Biochemist: The target is a DUF2199 domain-containing protein from an unclassified Polaromonas, possibly just one domain of it.

Target sequence: MPYQCAHCGNTHDELPRYFMWNAPETDRGRVIDVEEDSKSMCHAADNQFFVHCEIELPLAETEGDPLGCICWVEVSQSDYQRLLHFRENEDSTPDYADWVEGKLANPVQGVAHSYGTRVKFEVIKGDPTPYIKWVAPGTAVAAILASGVSMDFWHDVAAGRLRP

Starting minibinder, 72 residues: RFFSFDEEFDALSDDSLNDFDDFRVMLSDFMGDGYDDDEARALYAAFRNMVENDGLPALDAFFKLKRELRAQ

Co-folded model of the target and the binder:
């Protein structure tokens, strides 16, 4: 359904609800060269290890209509290796007991200074894109998750990202 | 140096969920490869019910389905 933008006055087609980063980046926005070890898991030559995760931003005005970001999370080598072993034995093991901590290797769209935010994600059997369940307090990402986001925020993220 | 996001960054589209073949790709990418054909068809039916009977946009229905599976 077309959406008339209050900020620019143009009519847009239906706004996208989910965005995805295809590769992790440096803090300057440069794509990191990686090698895939498993679906949604990759590493770089400089002893960096990444997991593709999902974070959803609740909309304050509506129930159940989040803005989603699928982004890479840098994790420690030891956590990365444990996760790979867990995935190799999925059928025979209980659920992974501990959340895994890492830091965002991509920004969250529309959230300034979000790169490198400390996060934790829940590991679930068979899920290639784990859900981020915890974000470090006092960060811009934590503030947005606590308050929810507005339709103005939604418009800025979605409309700005649809243009080449 | 400033890098553009438009090559490494995608907006997901409802067009990624137009039919069962599209759904199967999304299932593999976001829920995993552990679903045989019968299981994938059952999930697709649940997804279609959300879109057709609950009135959800396709991406909302898909990620709601994922959230439900992850909550079990």
């Amino acid at each position: 359904m077309p959406y008339q933008c209050a900020h620019c006055g143009n009519t847009h087609d239906e706004l996208p609800r989910y965005f995805m980063w295809n590769a992790p980046e440096t803090d300057r926005g440069r794509v990191i060269d990686v090698e895939e070890d498993s679906k949604s898991m990759c590493h770089a030559a400089d002893n960096q290890f990444f997991v593709h995760c999902e974070i959803e931003l609740p909309l304050a005005e509506t129930e159940g209509d989040p803005l989603g970001c699928i982004c890479w999370v840098e994790v420690s080598q030891s956590d990365y290796q444990r996760l790979l072993h867990f995935r190799e034995n999925e059928d025979s093991t209980p659920d992974y007991a501990d959340w895994v901590e890492g830091k965002l290797a991509n920004p969250v769209q529309g959230v300034a200074h979000s790169y490198g935010t400390r996060v934790k994600f829940e590991v679930i059997k068979g899920d290639p894109t784990p859900y981020i369940k915890w974000v470090a307090p006092g960060t811009a990402v934590a503030a947005i998750l606590a308050s929810g986001v507005s339709m103005d925020f939604w418009h800025d993220v979605a409309a700005g990202r649809l243009r080449p | 140096r400033f890098f553009s996001f438009d090559e490494e960054f995608d907006a997901l589209s409802d067009d990624s969920l137009n039919d069962f073949d599209d759904f199967r790709v999304m299932l593999s990418d976001f829920m995993g490869d552990g679903y045989d054909d019968d299981e994938a068809r059952a999930l697709y039916a649940a997804f279609r019910n959300m879109v057709e009977n609950d009135g959800l946009p396709a991406l909302d229905a898909f990620f709601k389905l994922k959230r439900e599976l992850r909550a079990q």

How does the binder sit?

Structural biologist: All structures and binding outcomes here are computed predictions, not measurements. The binder's strand 1 and flanking loops run along target residues Y18 to N22, pairing backbone to backbone. Its helix 1 meets the target's K39, I70 and T129, while helix 3 lies against Y18 and the charged R17, E54, E56 and D127. This design is our initial reference, and any mutant that beats the reference replaces it.

Biochemist: What does D10Y+A11V+K66R do to affinity?

Structural biologist: It lowers predicted affinity sharply, leaving no reliable pose. In the reference, strand residue D10 hydrogen-bonds to the target's M20 and N22, A11 rests against P16 and F19, and K66 in helix 3 bridges E54 and D127 while bonding to T129. Larger side chains may crowd these sites, but no single change can be blamed.

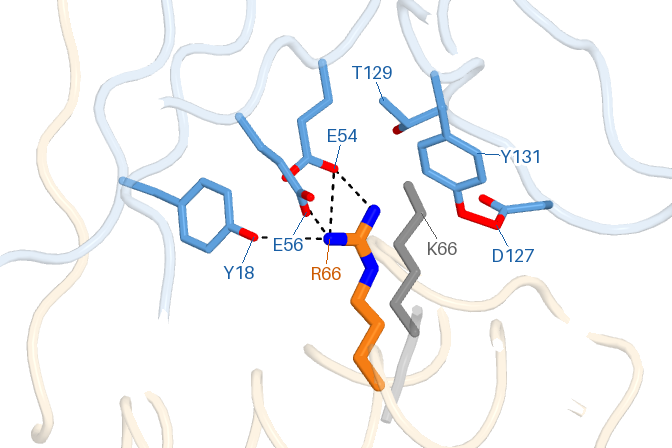
K66R near target E54, D127 and T129, with the old side chain gray, the new one orange and target residues blue. Dashes in these pictures mark polar contacts in a single prediction; only those that persist from model to model count as bonds in the text.

Biochemist: Evaluate the effect of F3Y+F9K+D29V.

Structural biologist: There is no discernible effect on predicted affinity. Loop residue 3, previously without a steady partner, reaches the target's Q109 and R161. Strand residue 9 leaves F19, M20, W21 and Q109, and residue 29 in helix 1 loses its salt bridge to K39. The binder shifts and its D33 pairs with K39 instead, so gains may offset losses.

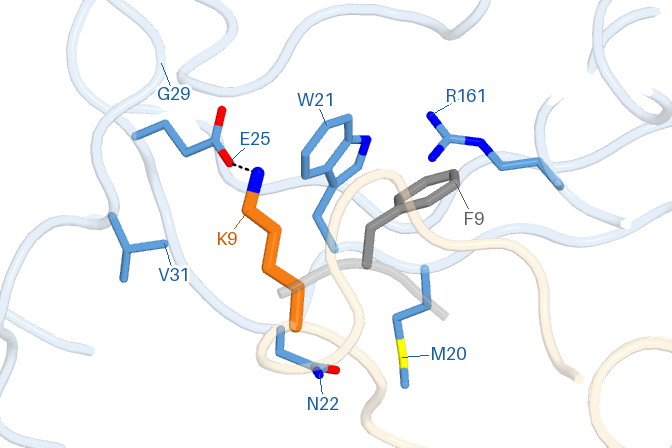
F9K near target M20, W21 and N22.

Biochemist: Consider D29E. Does it raise, lower or preserve binding?

Structural biologist: It preserves predicted binding. The longer acid only grazes the target's K39, so that salt bridge seems dispensable.

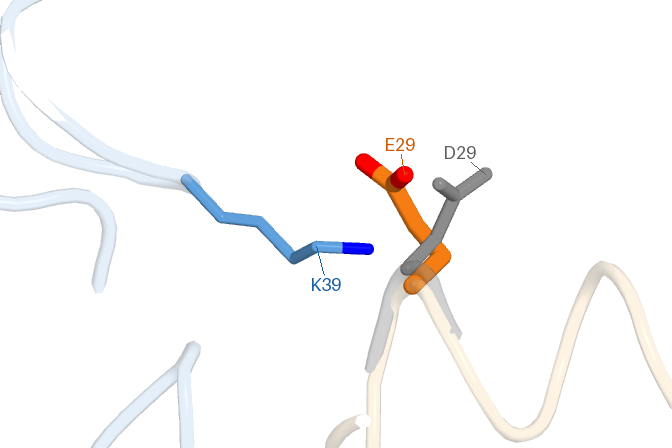
D29E beside target K39.

Biochemist: Categorise F30V: affinity-enhancing, reducing or neutral.

Structural biologist: Strongly affinity-reducing in the model, with no dependable pose. F30 in helix 1 lies against the target's I70 and T129, and its backbone bonds to T129. Valine is also hydrophobic, but probably too short to fill the ring's place.

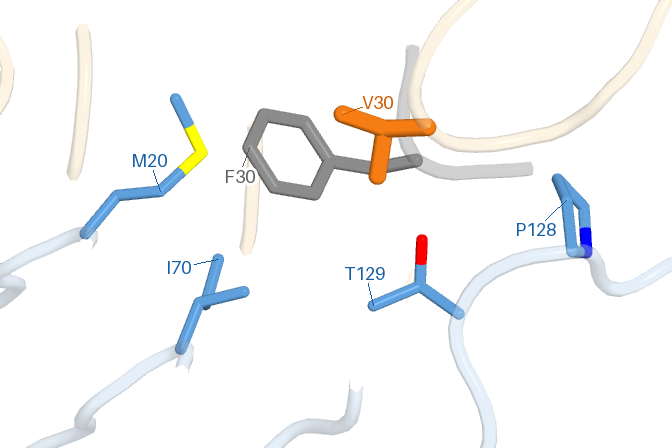
F30V among target M20, I70 and T129.

Biochemist: Is F3R+E52G+D60S neutral for binding?

Structural biologist: No, it's predicted to be very detrimental, and the placement becomes uncertain. Serine cannot keep the salt bridge from D60 in helix 3 to the target's R17. Neither F3 nor E52 has a steady target contact in the reference, though glycine could destabilise helix 2. These causes can't be separated.

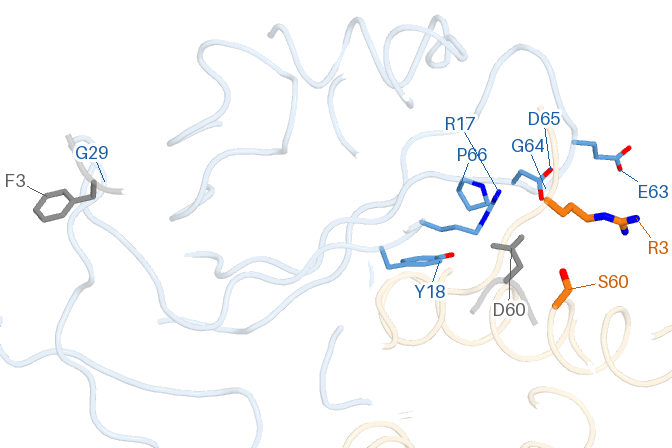
D60S and F3R laid onto the earlier pose, with target R17, Y18 and D65.

Biochemist: How does F30S+L59M+F63V affect the favourability of binding?

Structural biologist: It goes far down in the prediction, with no trustworthy pose. Besides losing the ring at 30, the mutant alters L59 and F63 in helix 3, which both cover the target's Y18. Given F30V, the serine alone might suffice.

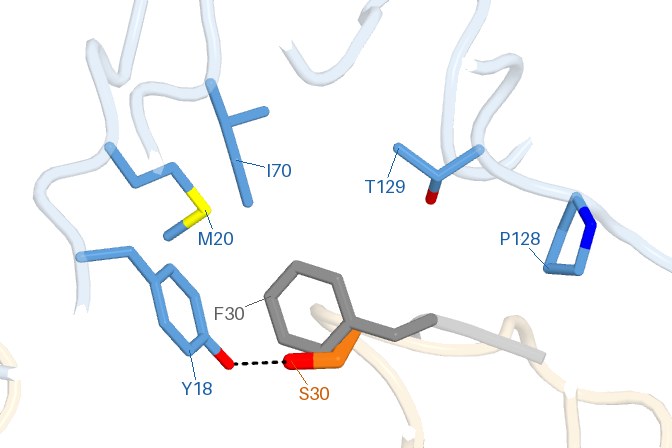
F30S near target M20, I70 and T129.

Biochemist: What does F9E do to affinity?

Structural biologist: Nothing meaningful; predicted affinity holds steady. Glutamate gives up the ring's contacts with target F19, M20, W21 and Q109, and backbone bonds to M20 and N22 go too. The binder shifts, bringing F30 against the target's H52 and D60 against P16, which may compensate.

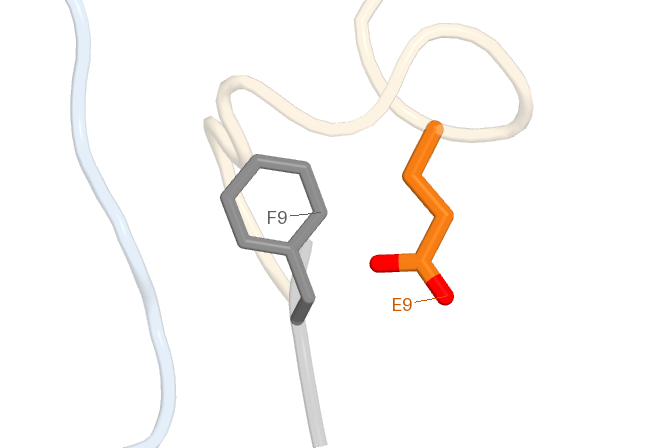
F9E with the old binder laid onto the new pose and no target residue close enough to draw.

Biochemist: Evaluate L12K.

Structural biologist: No discernible effect is predicted. L12, in the loop after strand 1, lies against the target's Y18 and M20 and pairs with the Y18 backbone. Lysine keeps none of this, but the binder moves and its P57 and D60 meet the target's P16. An alternative pose may be hiding the local loss.

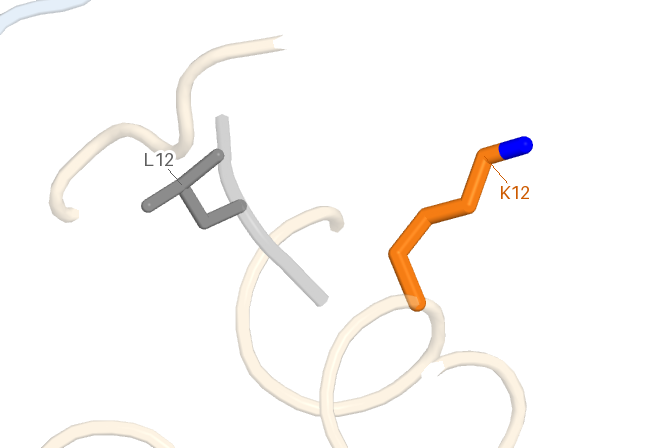
L12K with the old binder laid onto the new pose and no target residue within drawing range.

Biochemist: Does E8P raise, lower or preserve binding?

Structural biologist: It raises predicted binding, and this mutant becomes the reference. Loop residue 8 loses contact with the target's V31 but keeps its backbone bond to N22. The binder's F2 now settles on M20 and F5 on N22, although D10 lets go of N22. Proline restricts the backbone and may hold the loop in a useful shape.

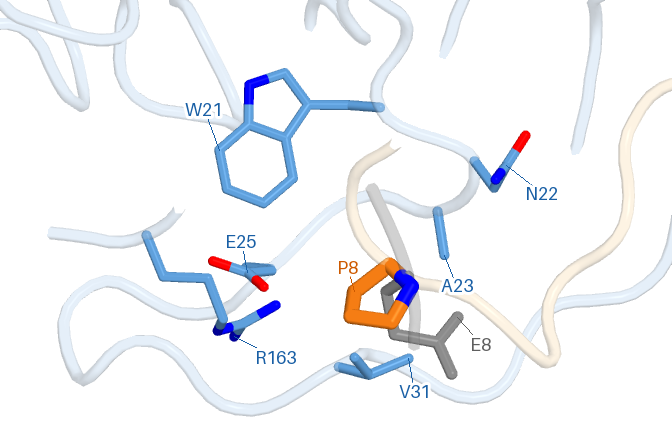
E8P near target W21, N22 and V31.

Biochemist: How would you categorise P8I+D10M+R67M?

Structural biologist: As strongly affinity-reducing in the model, which finds no convincing pose. The proline goes, strand residue 10 turns hydrophobic, and R67 in helix 3 loses the charge that pairs with the target's E56. Any of these could contribute.

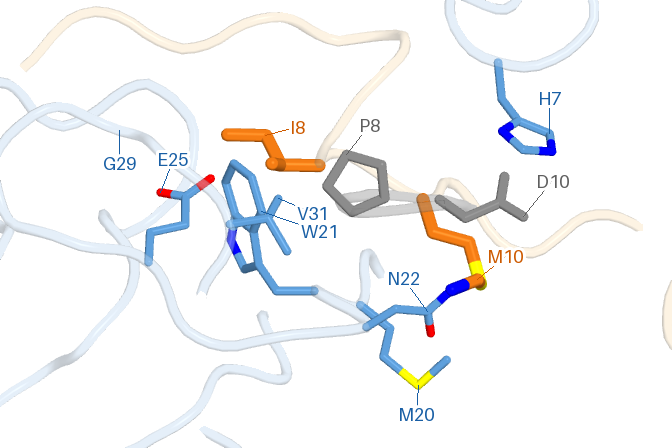
P8I and D10M near target M20, N22 and V31.

Biochemist: Is L12H neutral?

Structural biologist: No, it's predicted to be detrimental. Histidine loses leucine's hold on the target's Y18 and M20, and as the binder shifts, P8 releases N22 and F9 leaves W21. Lysine also loses that hold without a penalty, but against an earlier reference, so the background may matter.

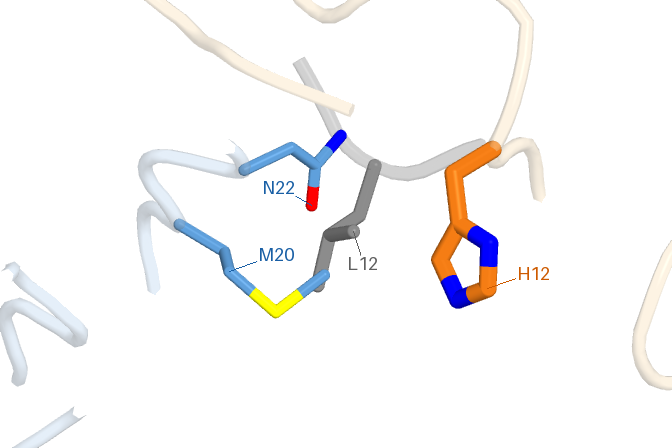
L12H with the old binder laid onto the new pose, near target M20 and N22.

Biochemist: How does D10R+M31I+K64R affect the favourability of binding?

Structural biologist: It goes up substantially in the prediction, giving a new reference. In helix 3, K64 has no steady partner, whereas R64 forms a salt bridge with the target's D65. R10 keeps the strand's backbone bond to M20, and residue 31 in helix 1 still only brushes G126 to P128. The binder's F5 and P8 also meet V31. The added bridge is a plausible contributor, but nothing isolates it.

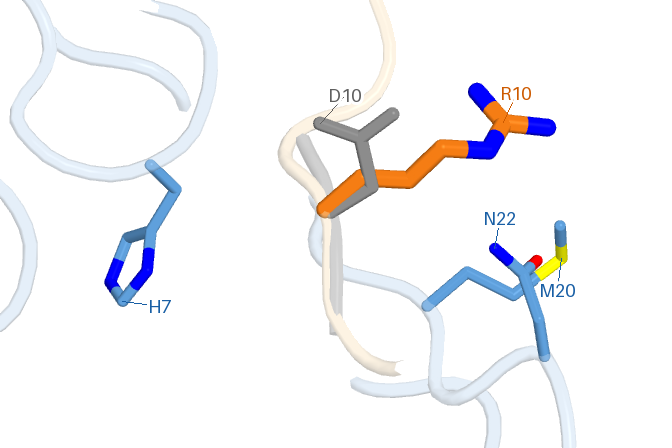
D10R near target H7, M20 and N22.

Biochemist: What does F2L+F3I+S4E do to affinity?

Structural biologist: It lowers predicted affinity sharply. In the current reference this N-terminal loop is well seated, with F2 on the target's M20, H52 and W72, F3 on V34, E36, C42 and W72, and S4 on N22. All of those contacts disappear and the pose moves. Aliphatic side chains may cover this patch poorly, though the new acid could also interfere.

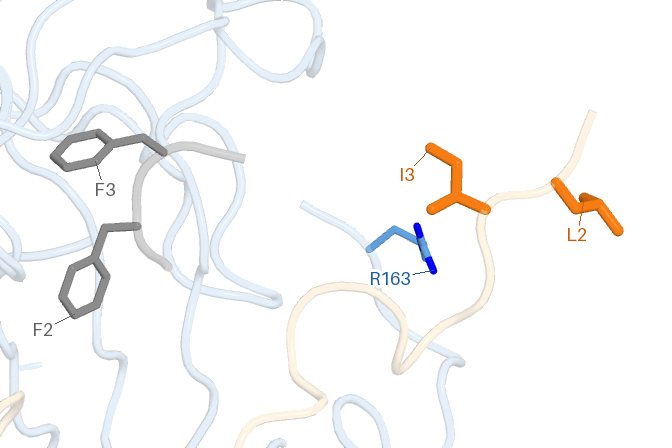
F3I and F2L with the old binder laid onto the new pose, near target R163.

Biochemist: Evaluate L12V.

Structural biologist: Predicted affinity decreases greatly, and no reliable pose remains. Valine is shorter and branches nearer the backbone, so it may fail to span the target's Y18 and M20 as leucine does. Hydrophobicity alone seems insufficient, though the contacts don't explain why lysine is tolerated in the starting design.

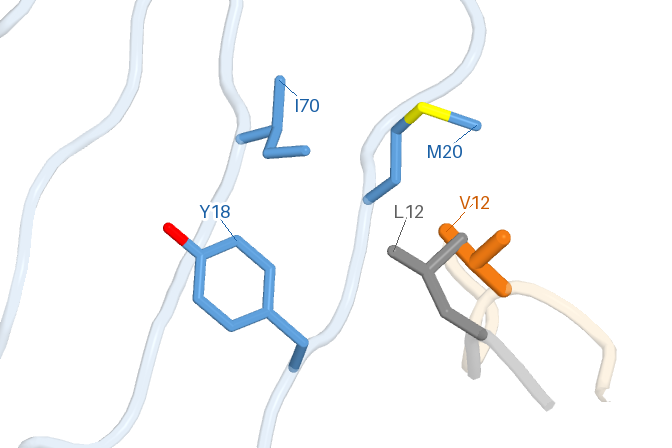
L12V beside target Y18, M20 and I70.

Biochemist: Does F2L+E7F+R67Q raise, lower or preserve binding?

Structural biologist: It greatly lowers predicted binding, with no clear placement. Residue 2 again loses its ring beside the target's W72, and glutamine cannot replace R67's salt bridges to E56 and D65. Loop residue E7 bonds to N22 through its backbone, so that change is harder to interpret. Both mutants carrying F2L do poorly, but neither tests it alone.

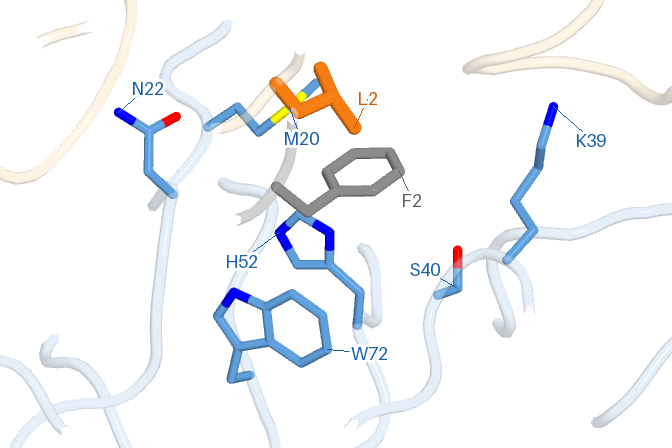
F2L near target M20, H52 and W72.

Biochemist: Categorise F3M+A11E+K66E.

Structural biologist: Strongly affinity-reducing, by prediction, and without a credible pose. K66E puts an acid where lysine pairs with the target's E54 and D127, inviting repulsion. A11E brings charge against the nonpolar P16 and F19, and F3M removes a ring from W72. Their shares of the loss are unknown.

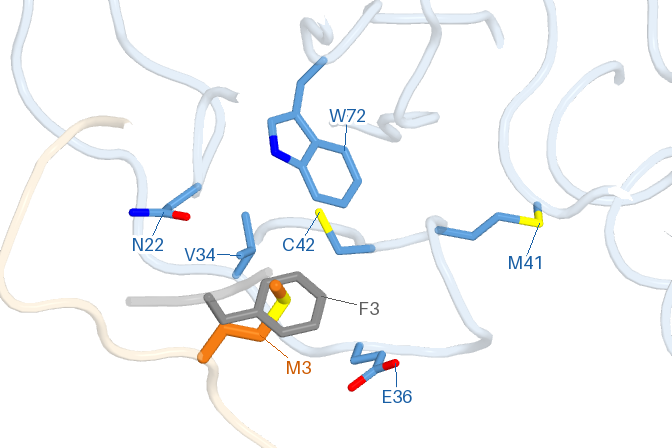
F3M near target V34, C42 and W72.

Biochemist: Is L59I+D60E+R70Y neutral?

Structural biologist: No, it's predicted to be beneficial, and becomes the reference. All three sit in helix 3. I59 still touches the target's Y18, and E60 keeps the R17 salt bridge despite lying near the acidic D65. Y70 trades a salt bridge with D127 for hydrogen bonds to the G126 and D127 backbone, while staying against I124. The binder's R67 also gains contact with Y18 and Y131. The helix may fit more closely, but the credit is shared.

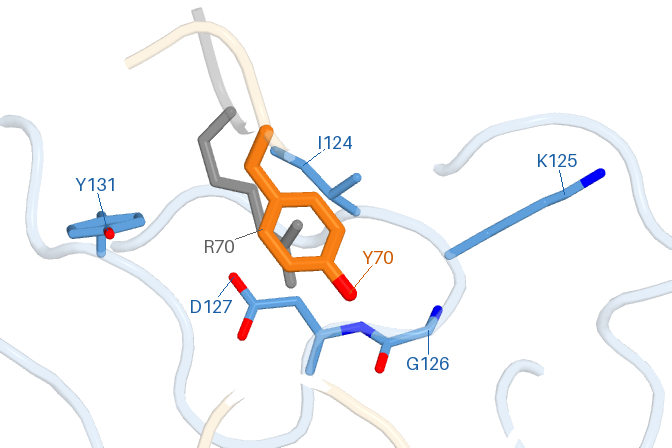
R70Y near target I124, G126 and D127.

Biochemist: How does F9M+R10Y+A11D affect the favourability of binding?

Structural biologist: It goes far down in the prediction, although the strand stays in place. M9 keeps the target's F19, W21 and Q109 but loses M20, and Y10 adds packing on M20 and N22. D11 sits against P16 and F19, where shielding a charge from water may be costly. Elsewhere, the binder's F2 leaves M20 and R67 leaves Y131. The contacts alone don't explain so large a fall.

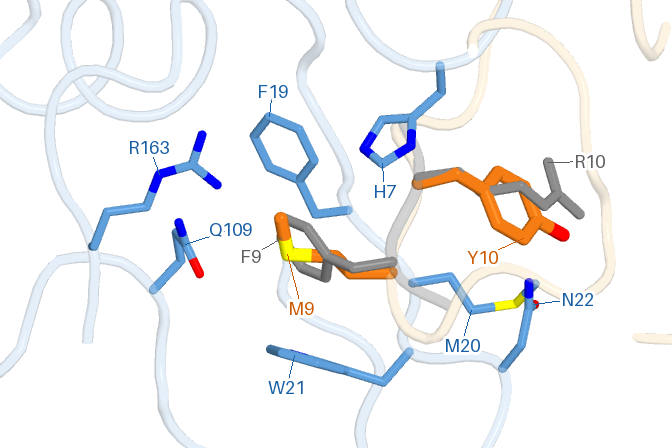
F9M and R10Y near target F19, M20, W21 and N22.

Biochemist: Which design comes out best overall?

Structural biologist: The one carrying E8P, D10R+M31I+K64R and L59I+D60E+R70Y. It has a confidently modelled interface and far better predicted binding than the start.

Final sequence: RFFSFDEPFRALSDDSLNDFDDFRVMLSDFIGDGYDDDEARALYAAFRNMVENDGLPAIEAFFRLKRELYAQ

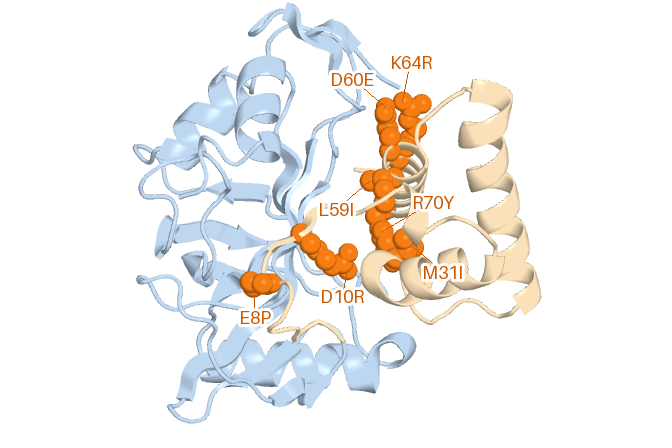
The final complex, with the target pale blue, the binder pale orange and side chains that differ from the start as orange spheres.

Biochemist: What does this target want from a binder?

Structural biologist: The predictions favour backbone pairing along the target's Y18 to N22, with proline at binder position 8 and leucine at 12. They also favour phenylalanine at 30, against the target's M20 and I70. Those preferences have support from single changes. Binder positions 9 and 29 are more forgiving, at least in the starting design.

The rest is inferred from combined changes and contacts. The best design has aromatic rings at 2 and 3 around the target's W72, a small alanine at 11, and hydrophobic residues at 59 and 63 over Y18. Its helix 3 matches the target's charges, with an acid at 60 for R17 and bases at 64, 66 and 67 for D65, E54, D127 and E56. Tyrosine at 70 fits against the target loop from I124 to D127.

The predictions argue against shrinking F30 or putting valine or histidine at 12. More tentatively, they disfavour removing the N-terminal rings once they are seated, enlarging or charging position 11, and losing the positive charge at 66 or 67.